Designing a minibinder against a dinitrogenase iron-molybdenum cofactor biosynthesis domain-containing protein from Thermoplasmata

Target sequence: MKVCIPCESPGGPDAAIATPFEETGVLDYYDVHPDGMFEHTSQMRNCGEATCSDPVDAIVGRKVEVVIVTSLSPSSLMRFHNEGVKVLVTDNPSVRATLDLLASGKLQELTMDRFAELGNNKR

Starting binder sequence: GSVPIPEELAGEDKDVLYLLKVLGENAAKMSEDFMLEIIEDFRKIKGKEVRRAFERFLKLIEEGKVKFPSEEAREIFKRVAKKYLSQ

All structures and changes in binding described here are computed predictions, and none has been checked by experiment.

1. What does I5→L + N26→Y + F42→W do to the starting binder? Result: The variant is predicted to bind much more tightly and becomes the template for further replacements. In binder helix 1, N26 touched only target A116, whereas Y26 also reaches M112 and D113, hydrogen-bonding to the latter. In helix 2, W42 adds target R79 to the S75 and M78 contacts of F42. Loop residue 5 stays off the target, so the larger aromatic side chains probably supply the gain, though neither is tested alone.

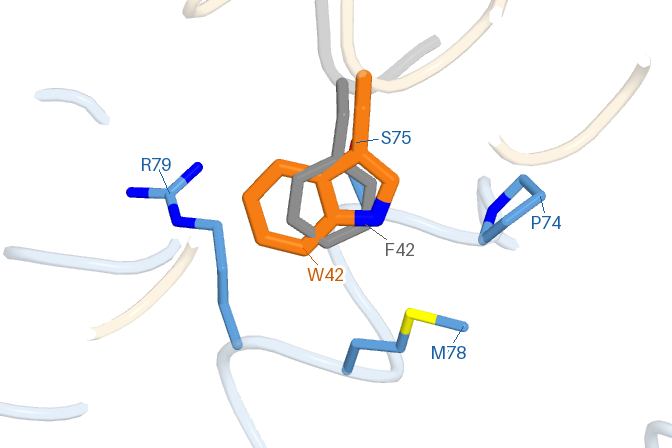
F42→W near target P74, S75, M78 and R79, with the old side chain gray, the new one orange and target residues blue. Dashes in these pictures mark polar contacts in a single prediction; the text goes by what most predictions agree on, which may be fewer bonds.

2. How does the template respond to Y26→K + I38→L + Q87→N? Result: Predicted binding is much weaker, and no reliable complex emerges. Binder Y26 lay against target M112 and D113, and I38 against the nonpolar P74, M78 and F115, while Q87 made no lasting contact. Losing a ring and reshaping a packed side chain could each be costly.

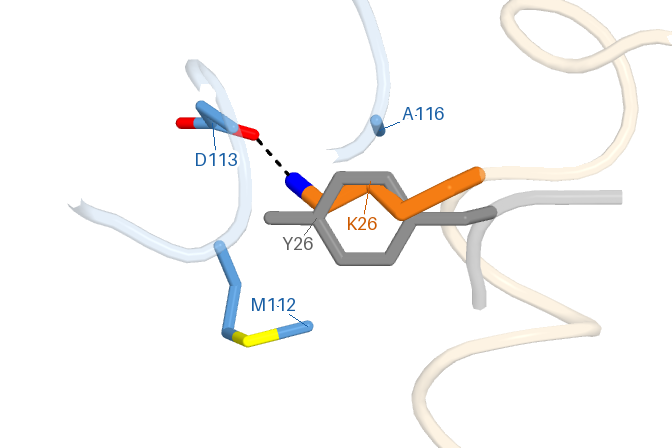
Y26→K with target M112, D113 and A116.

3. What follows from A28→V + L36→K, one in each of the first two helices? Result: This variant is predicted to bind more tightly and becomes the template. Neither position holds a contact with the target, before or after. Elsewhere, binder K29 gains a salt bridge to target D113, and binder I45 settles against target S75. The effect appears indirect, perhaps through helix positioning.

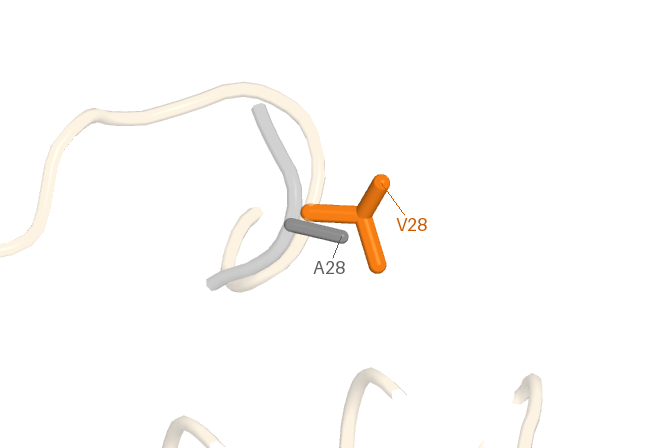
A28→V, with no target residue close enough to draw.

4. What about V22→F + Y26→N, both in helix 1? Result: Predicted binding is essentially unchanged, so the template stays. Binder V22 touched target M112, and F22 extends this to M78, F115 and A116. Meanwhile N26 touches only A116, giving up the tyrosine's contacts, and binder K29 loses its salt bridge to D113. The new ring may compensate for the one removed.

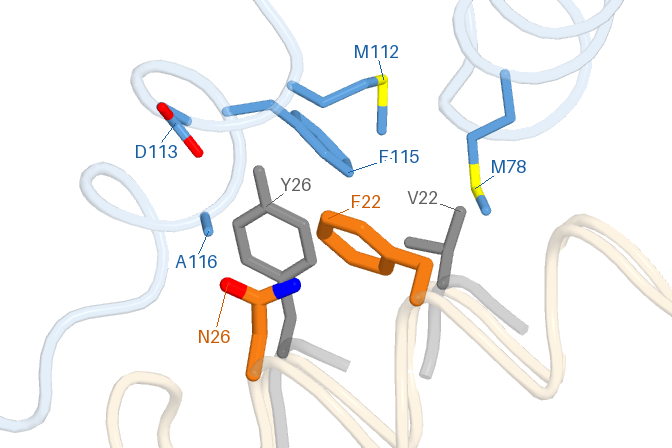
V22→F + Y26→N among target M78, M112, D113, F115 and A116.

5. How does Y18→H + M30→N + D41→L fare? Result: It is predicted to bind far more weakly, with no dependable placement on the target. In the template, binder Y18 covers target M78, H81 and N82, M30 touches A116, and D41 hydrogen-bonds to both the side chain and backbone of S75. Leucine cannot make those bonds, a plausible cause, though the other replacements may contribute.

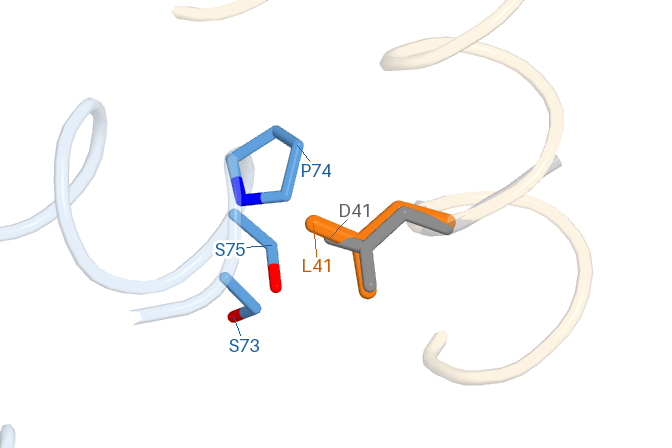
D41→L by target S73, P74 and S75, with the variant laid onto the template's pose.

6. What happens with Y18→I + Y26→F + D33→H? Result: Much weaker binding is predicted. Binder I18 touches target R79 and N82 but leaves M78 and H81. F26 still rests on target M112 and D113, yet has no hydroxyl to bond with D113. Position 33 remains out of contact, so the tyrosine replacements are the likelier causes.

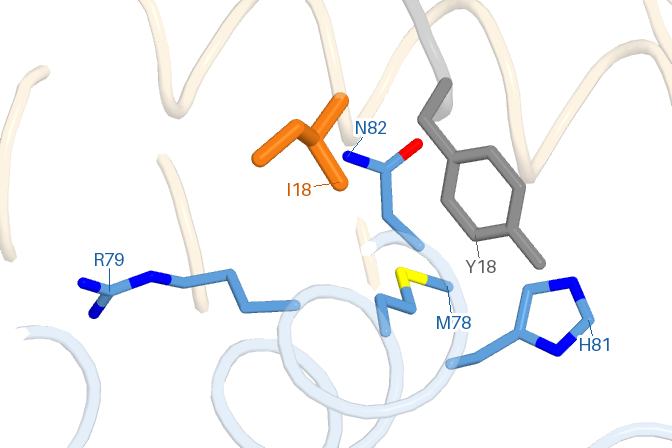
Y18→I with target M78, R79, H81 and N82.

7. Does D15→E + M30→I alter binding? Result: The variant is predicted to bind about as tightly as the template and is not adopted. Binder E15 keeps the salt bridge to target R79, loses the hydrogen bond to N82, and sits near the like charge of D57 instead of E83. In the binder's loop, I30 touches target A116 as methionine did. Preserving the charge at 15 and the nonpolar character at 30 seems sufficient.

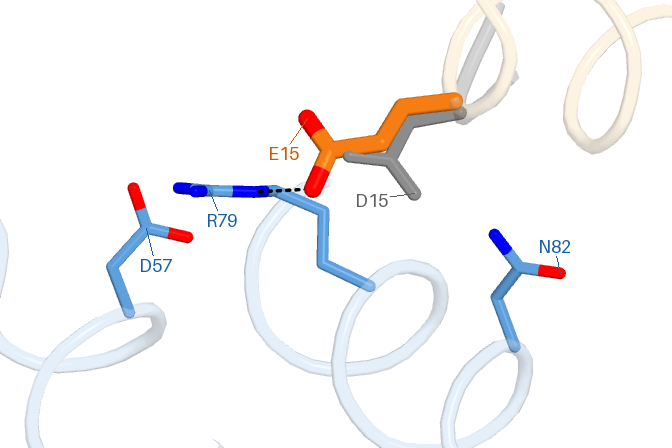
D15→E with target D57, R79 and N82.

8. What comes of S31→H + D33→G + F34→L, where the loop enters helix 2? Result: The prediction is for much weaker binding. Binder S31 made a backbone hydrogen bond with target N120, whereas H31 only grazes A116. L34 retains target F115 and A116 but loses G119. Position 33 has no contact, though glycine may loosen the helix. Binder D15 also loses its salt bridge to target R79, so the cost may be spread widely.

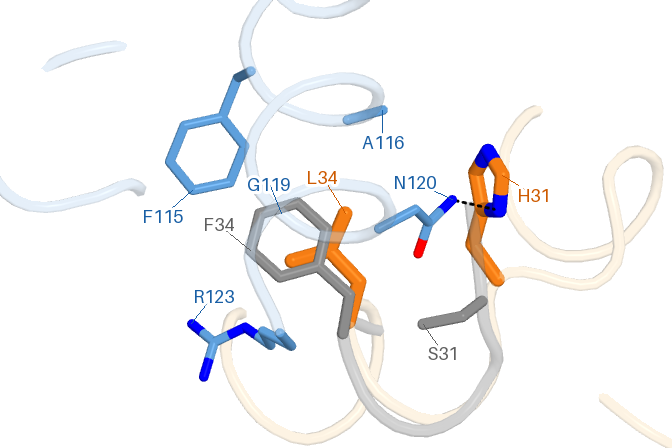
F34→L + S31→H with target F115, A116, G119, N120 and R123.

9. And E7→A + G24→A, in the opening loop and helix 1? Result: This pair is predicted to bind much more weakly. Neither site has a steady target contact in either design. Binder V22 shifts from target M112 to M78, and binder K29 loses its backbone hydrogen bond with N120. These shifts do not readily explain so large a loss.

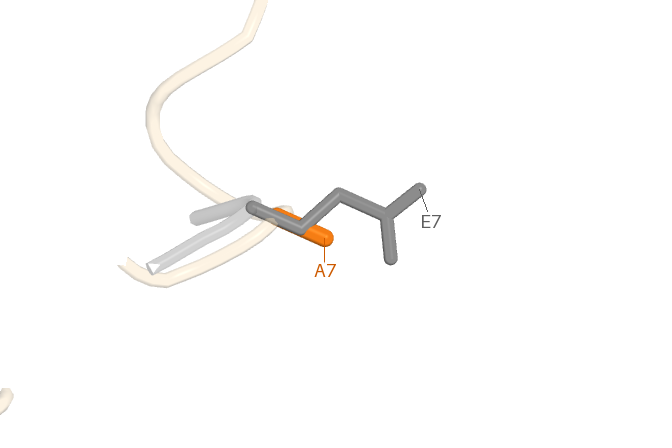
E7→A, with no target residue near enough to show.

10. What is the effect of L19→M + K29→R + D41→L? Result: Binding is predicted to be far weaker, and the model finds no convincing complex. Binder L19 lay against target M78, and K29 paired with D113. Their replacements keep broadly similar chemistry, while L41 again removes the group that bonds to target S75. That makes position 41 the leading suspect, without isolating it.

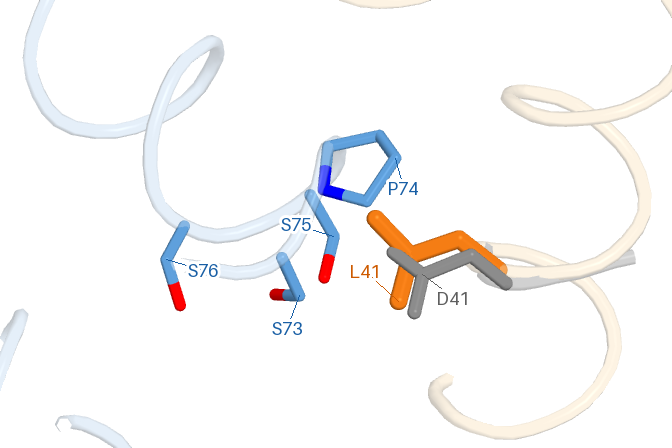
D41→L near target S73, P74, S75 and S76, with the variant overlaid on the template's pose.

11. How does M30→Q + D41→S compare with the template? Result: It is predicted to bind much more weakly, and its position on the target is uncertain. Serine can hydrogen-bond, but it is shorter than aspartate and uncharged, so it may not hold target S75 in the same way. Q30 also puts a polar group where the binder's methionine touched target A116.

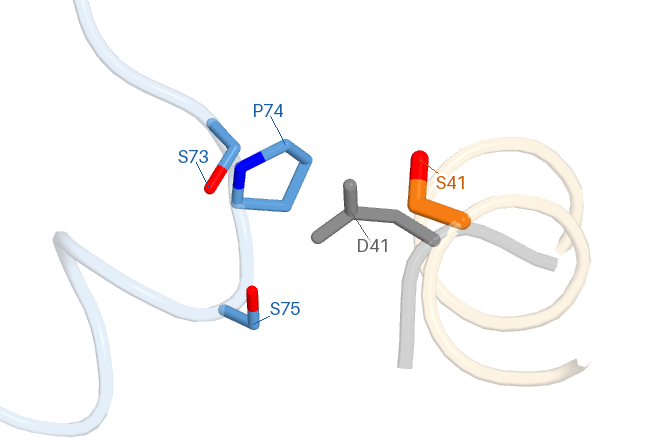
D41→S by target S73, P74 and S75, with the variant placed on the template's pose.

12. What does K14→Q + I38→V bring? Result: The variant is predicted to bind more weakly. Binder position 14 exchanges its salt bridge with target E83 for a backbone hydrogen bond with N82, and neighboring D15 loses target R79. Binder V38, a carbon smaller than isoleucine, keeps target P74 but no longer reaches M78 or F115. Lost charge pairing and thinner packing probably both matter.

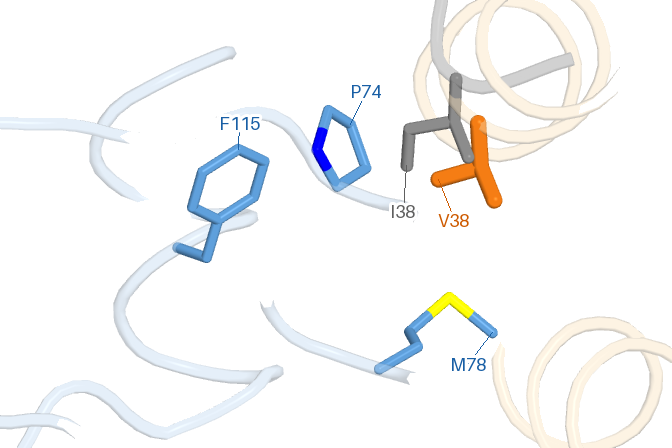
I38→V with target P74, M78 and F115.

13. Where does L19→E + D33→E + W42→T lead? Result: Far weaker binding is predicted, with no trustworthy bound arrangement. Binder L19 and W42 both lay against target M78, and W42 also covered S75 and R79, while D33 had no contact. A charge beside the methionine and a small threonine in place of the broad ring would likely undo this nonpolar packing.

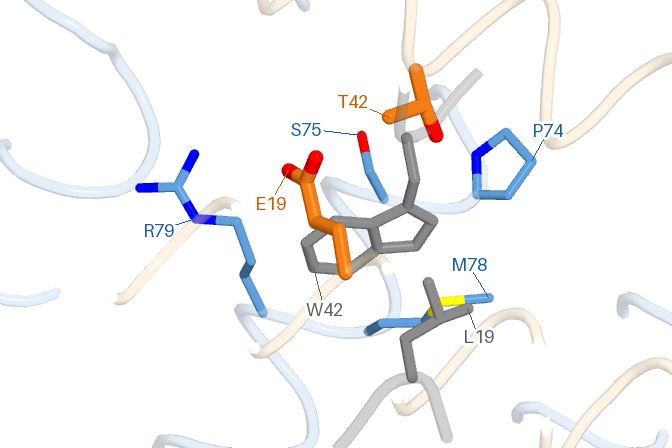
W42→T + L19→E with target P74, S75, M78 and R79.

14. What happens when helix 1 carries D15→V + L19→N? Result: The binder is predicted to bind much more weakly. V15 still touches target R79 but forms neither the salt bridge nor the hydrogen bond to N82. N19 stays on target M78 and adds a hydrogen bond to S75, while binder Y18 slips off M78 and H81. The new polar contact apparently cannot repay these losses.

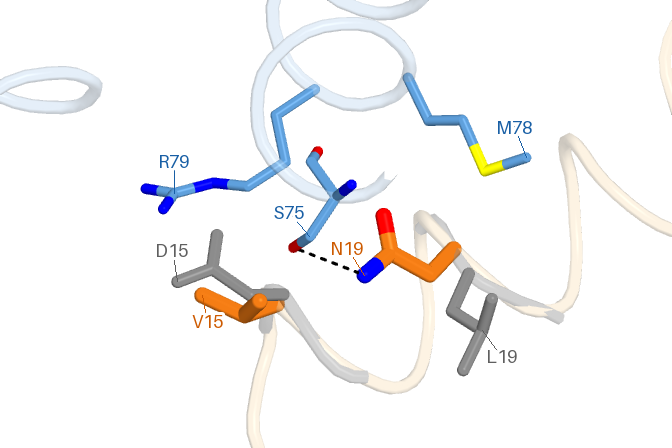
D15→V + L19→N near target S75, M78 and R79, with the old binder laid onto the new pose.

15. What about K14→W + L19→A, in the same helix? Result: Predicted binding weakens greatly, and no well-defined complex forms. Tryptophan cannot reproduce the salt bridge from binder K14 to target E83, and alanine offers target M78 far less surface than leucine. Either could account for the loss.

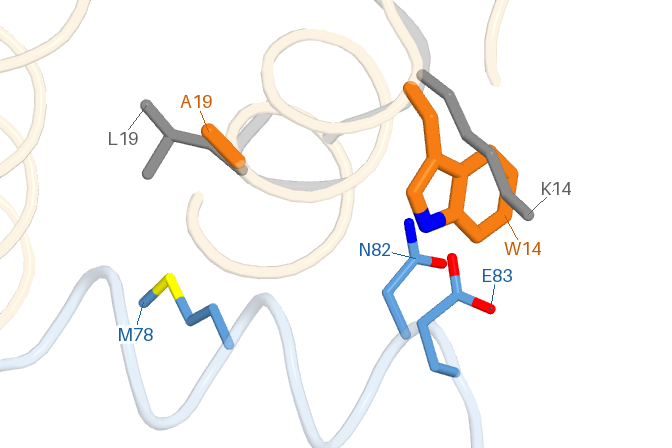
K14→W + L19→A near target M78, N82 and E83, with the variant overlaid on the template's pose.

16. How does G1→S + Y18→M + W42→F perform? Result: It is predicted to bind far more weakly. Binder M18 keeps only target N82, losing M78 and H81, and the return to F42 gives up target R79. Residue 1 stays clear of the interface. Reduced aromatic coverage around target M78 is the likely explanation.

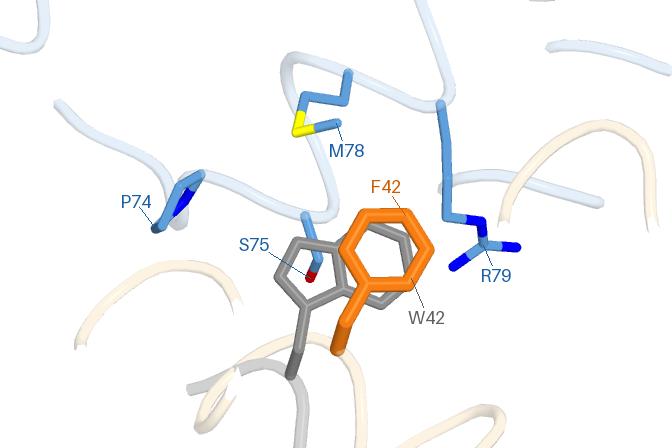
W42→F with target P74, S75, M78 and R79.

17. What changes with Y18→M + D41→E? Result: Much weaker binding is again predicted. This time binder M18 touches target M78, R79 and N82, but still misses H81. E41 retains the negative charge and the contact with target P74, yet loses the hydrogen bonds to S75. This suggests that side-chain length matters at 41, although M18 may share the cost.

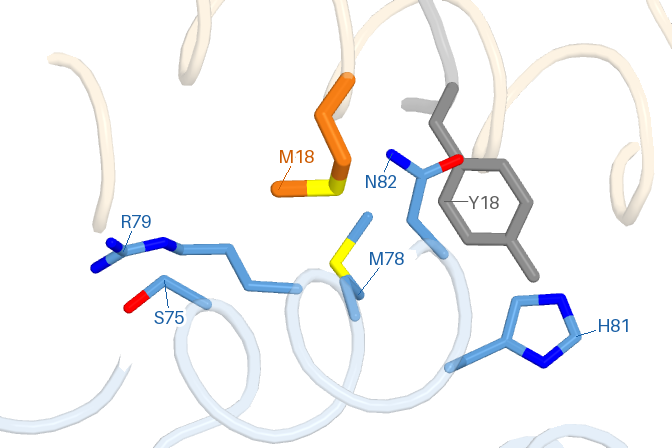
Y18→M with target S75, M78, R79, H81 and N82.

18. And Y18→T + D41→Y? Result: The variant is predicted to bind much more weakly. Binder T18 touches target M78 and R79 but loses H81 and N82, and Y41 touches P74 without bonding to S75. Binder K14 also moves from target E83 to D57, close to the like charge of R79. The interface seems to shift once both original side chains are gone.

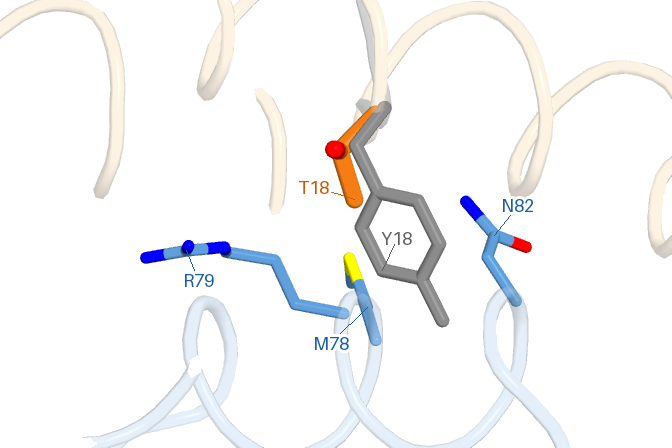
Y18→T near target M78, R79 and N82, with the old binder laid onto the new pose.

19. What do the loop replacements P4→E + L5→I + K67→E do? Result: Predicted binding holds about level, and the template is retained. None of these binder positions makes a lasting target contact, before or after. The neutral return to I5 supports the inference that the gain in variant 1 comes from the aromatic replacements.

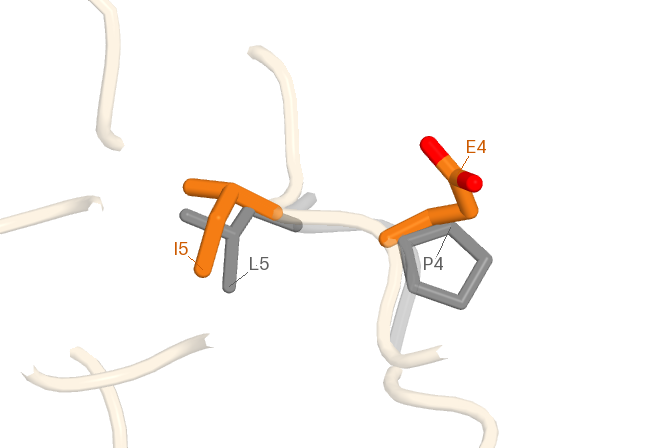
P4→E + L5→I, with no target residue close enough to draw.

The best design overall is variant 3, carrying I5→L + N26→Y + A28→V + L36→K + F42→W. It has a confidently modelled interface and is predicted to bind much more tightly than the starting binder.

Final binder sequence: GSVPLPEELAGEDKDVLYLLKVLGEYAVKMSEDFMKEIIEDWRKIKGKEVRRAFERFLKLIEEGKVKFPSEEAREIFKRVAKKYLSQ

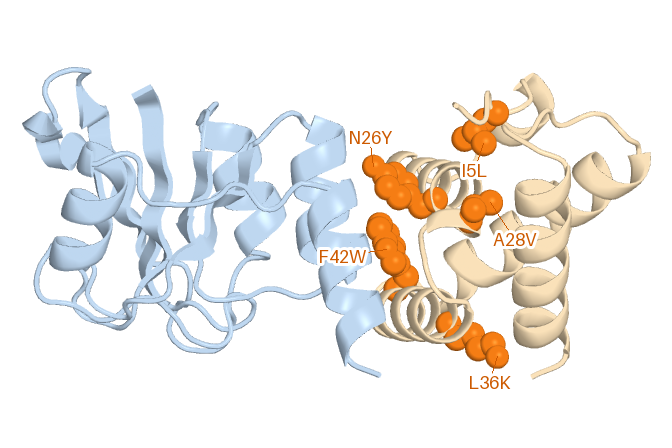
The final complex, with the target pale blue, the binder pale orange and the side chains that differ from the start as orange spheres.

What, then, does this target want from a binder? The predictions favor two helices laying nonpolar and aromatic side chains around target M78, with binder Y18, L19, I38 and W42 all meeting that residue. Along the neighboring target helix, they favor binder F34 against F115, a nonpolar methionine or isoleucine at 30 against A116, and an aromatic ring near M112. Y26 supplies that ring, and F22 appears to be an alternative.

Around this core, the predictions favor well-placed polar partners: binder D41 for target S75, an acid at 15 for R79, K14 for E83, and K29 for D113. Backbone hydrogen bonds link binder K29 and S31 to target N120, and binder E37 pairs with target K122.

They argue against replacing binder Y18, L19 or D41, since every variant doing so is predicted to bind much more weakly, and against shrinking I38 or W42 or removing the charges at 14 and 15. Positions outside the interface also deserve care, as they can move predicted binding either way. Because replacements always come in groups, each single-position preference remains an inference.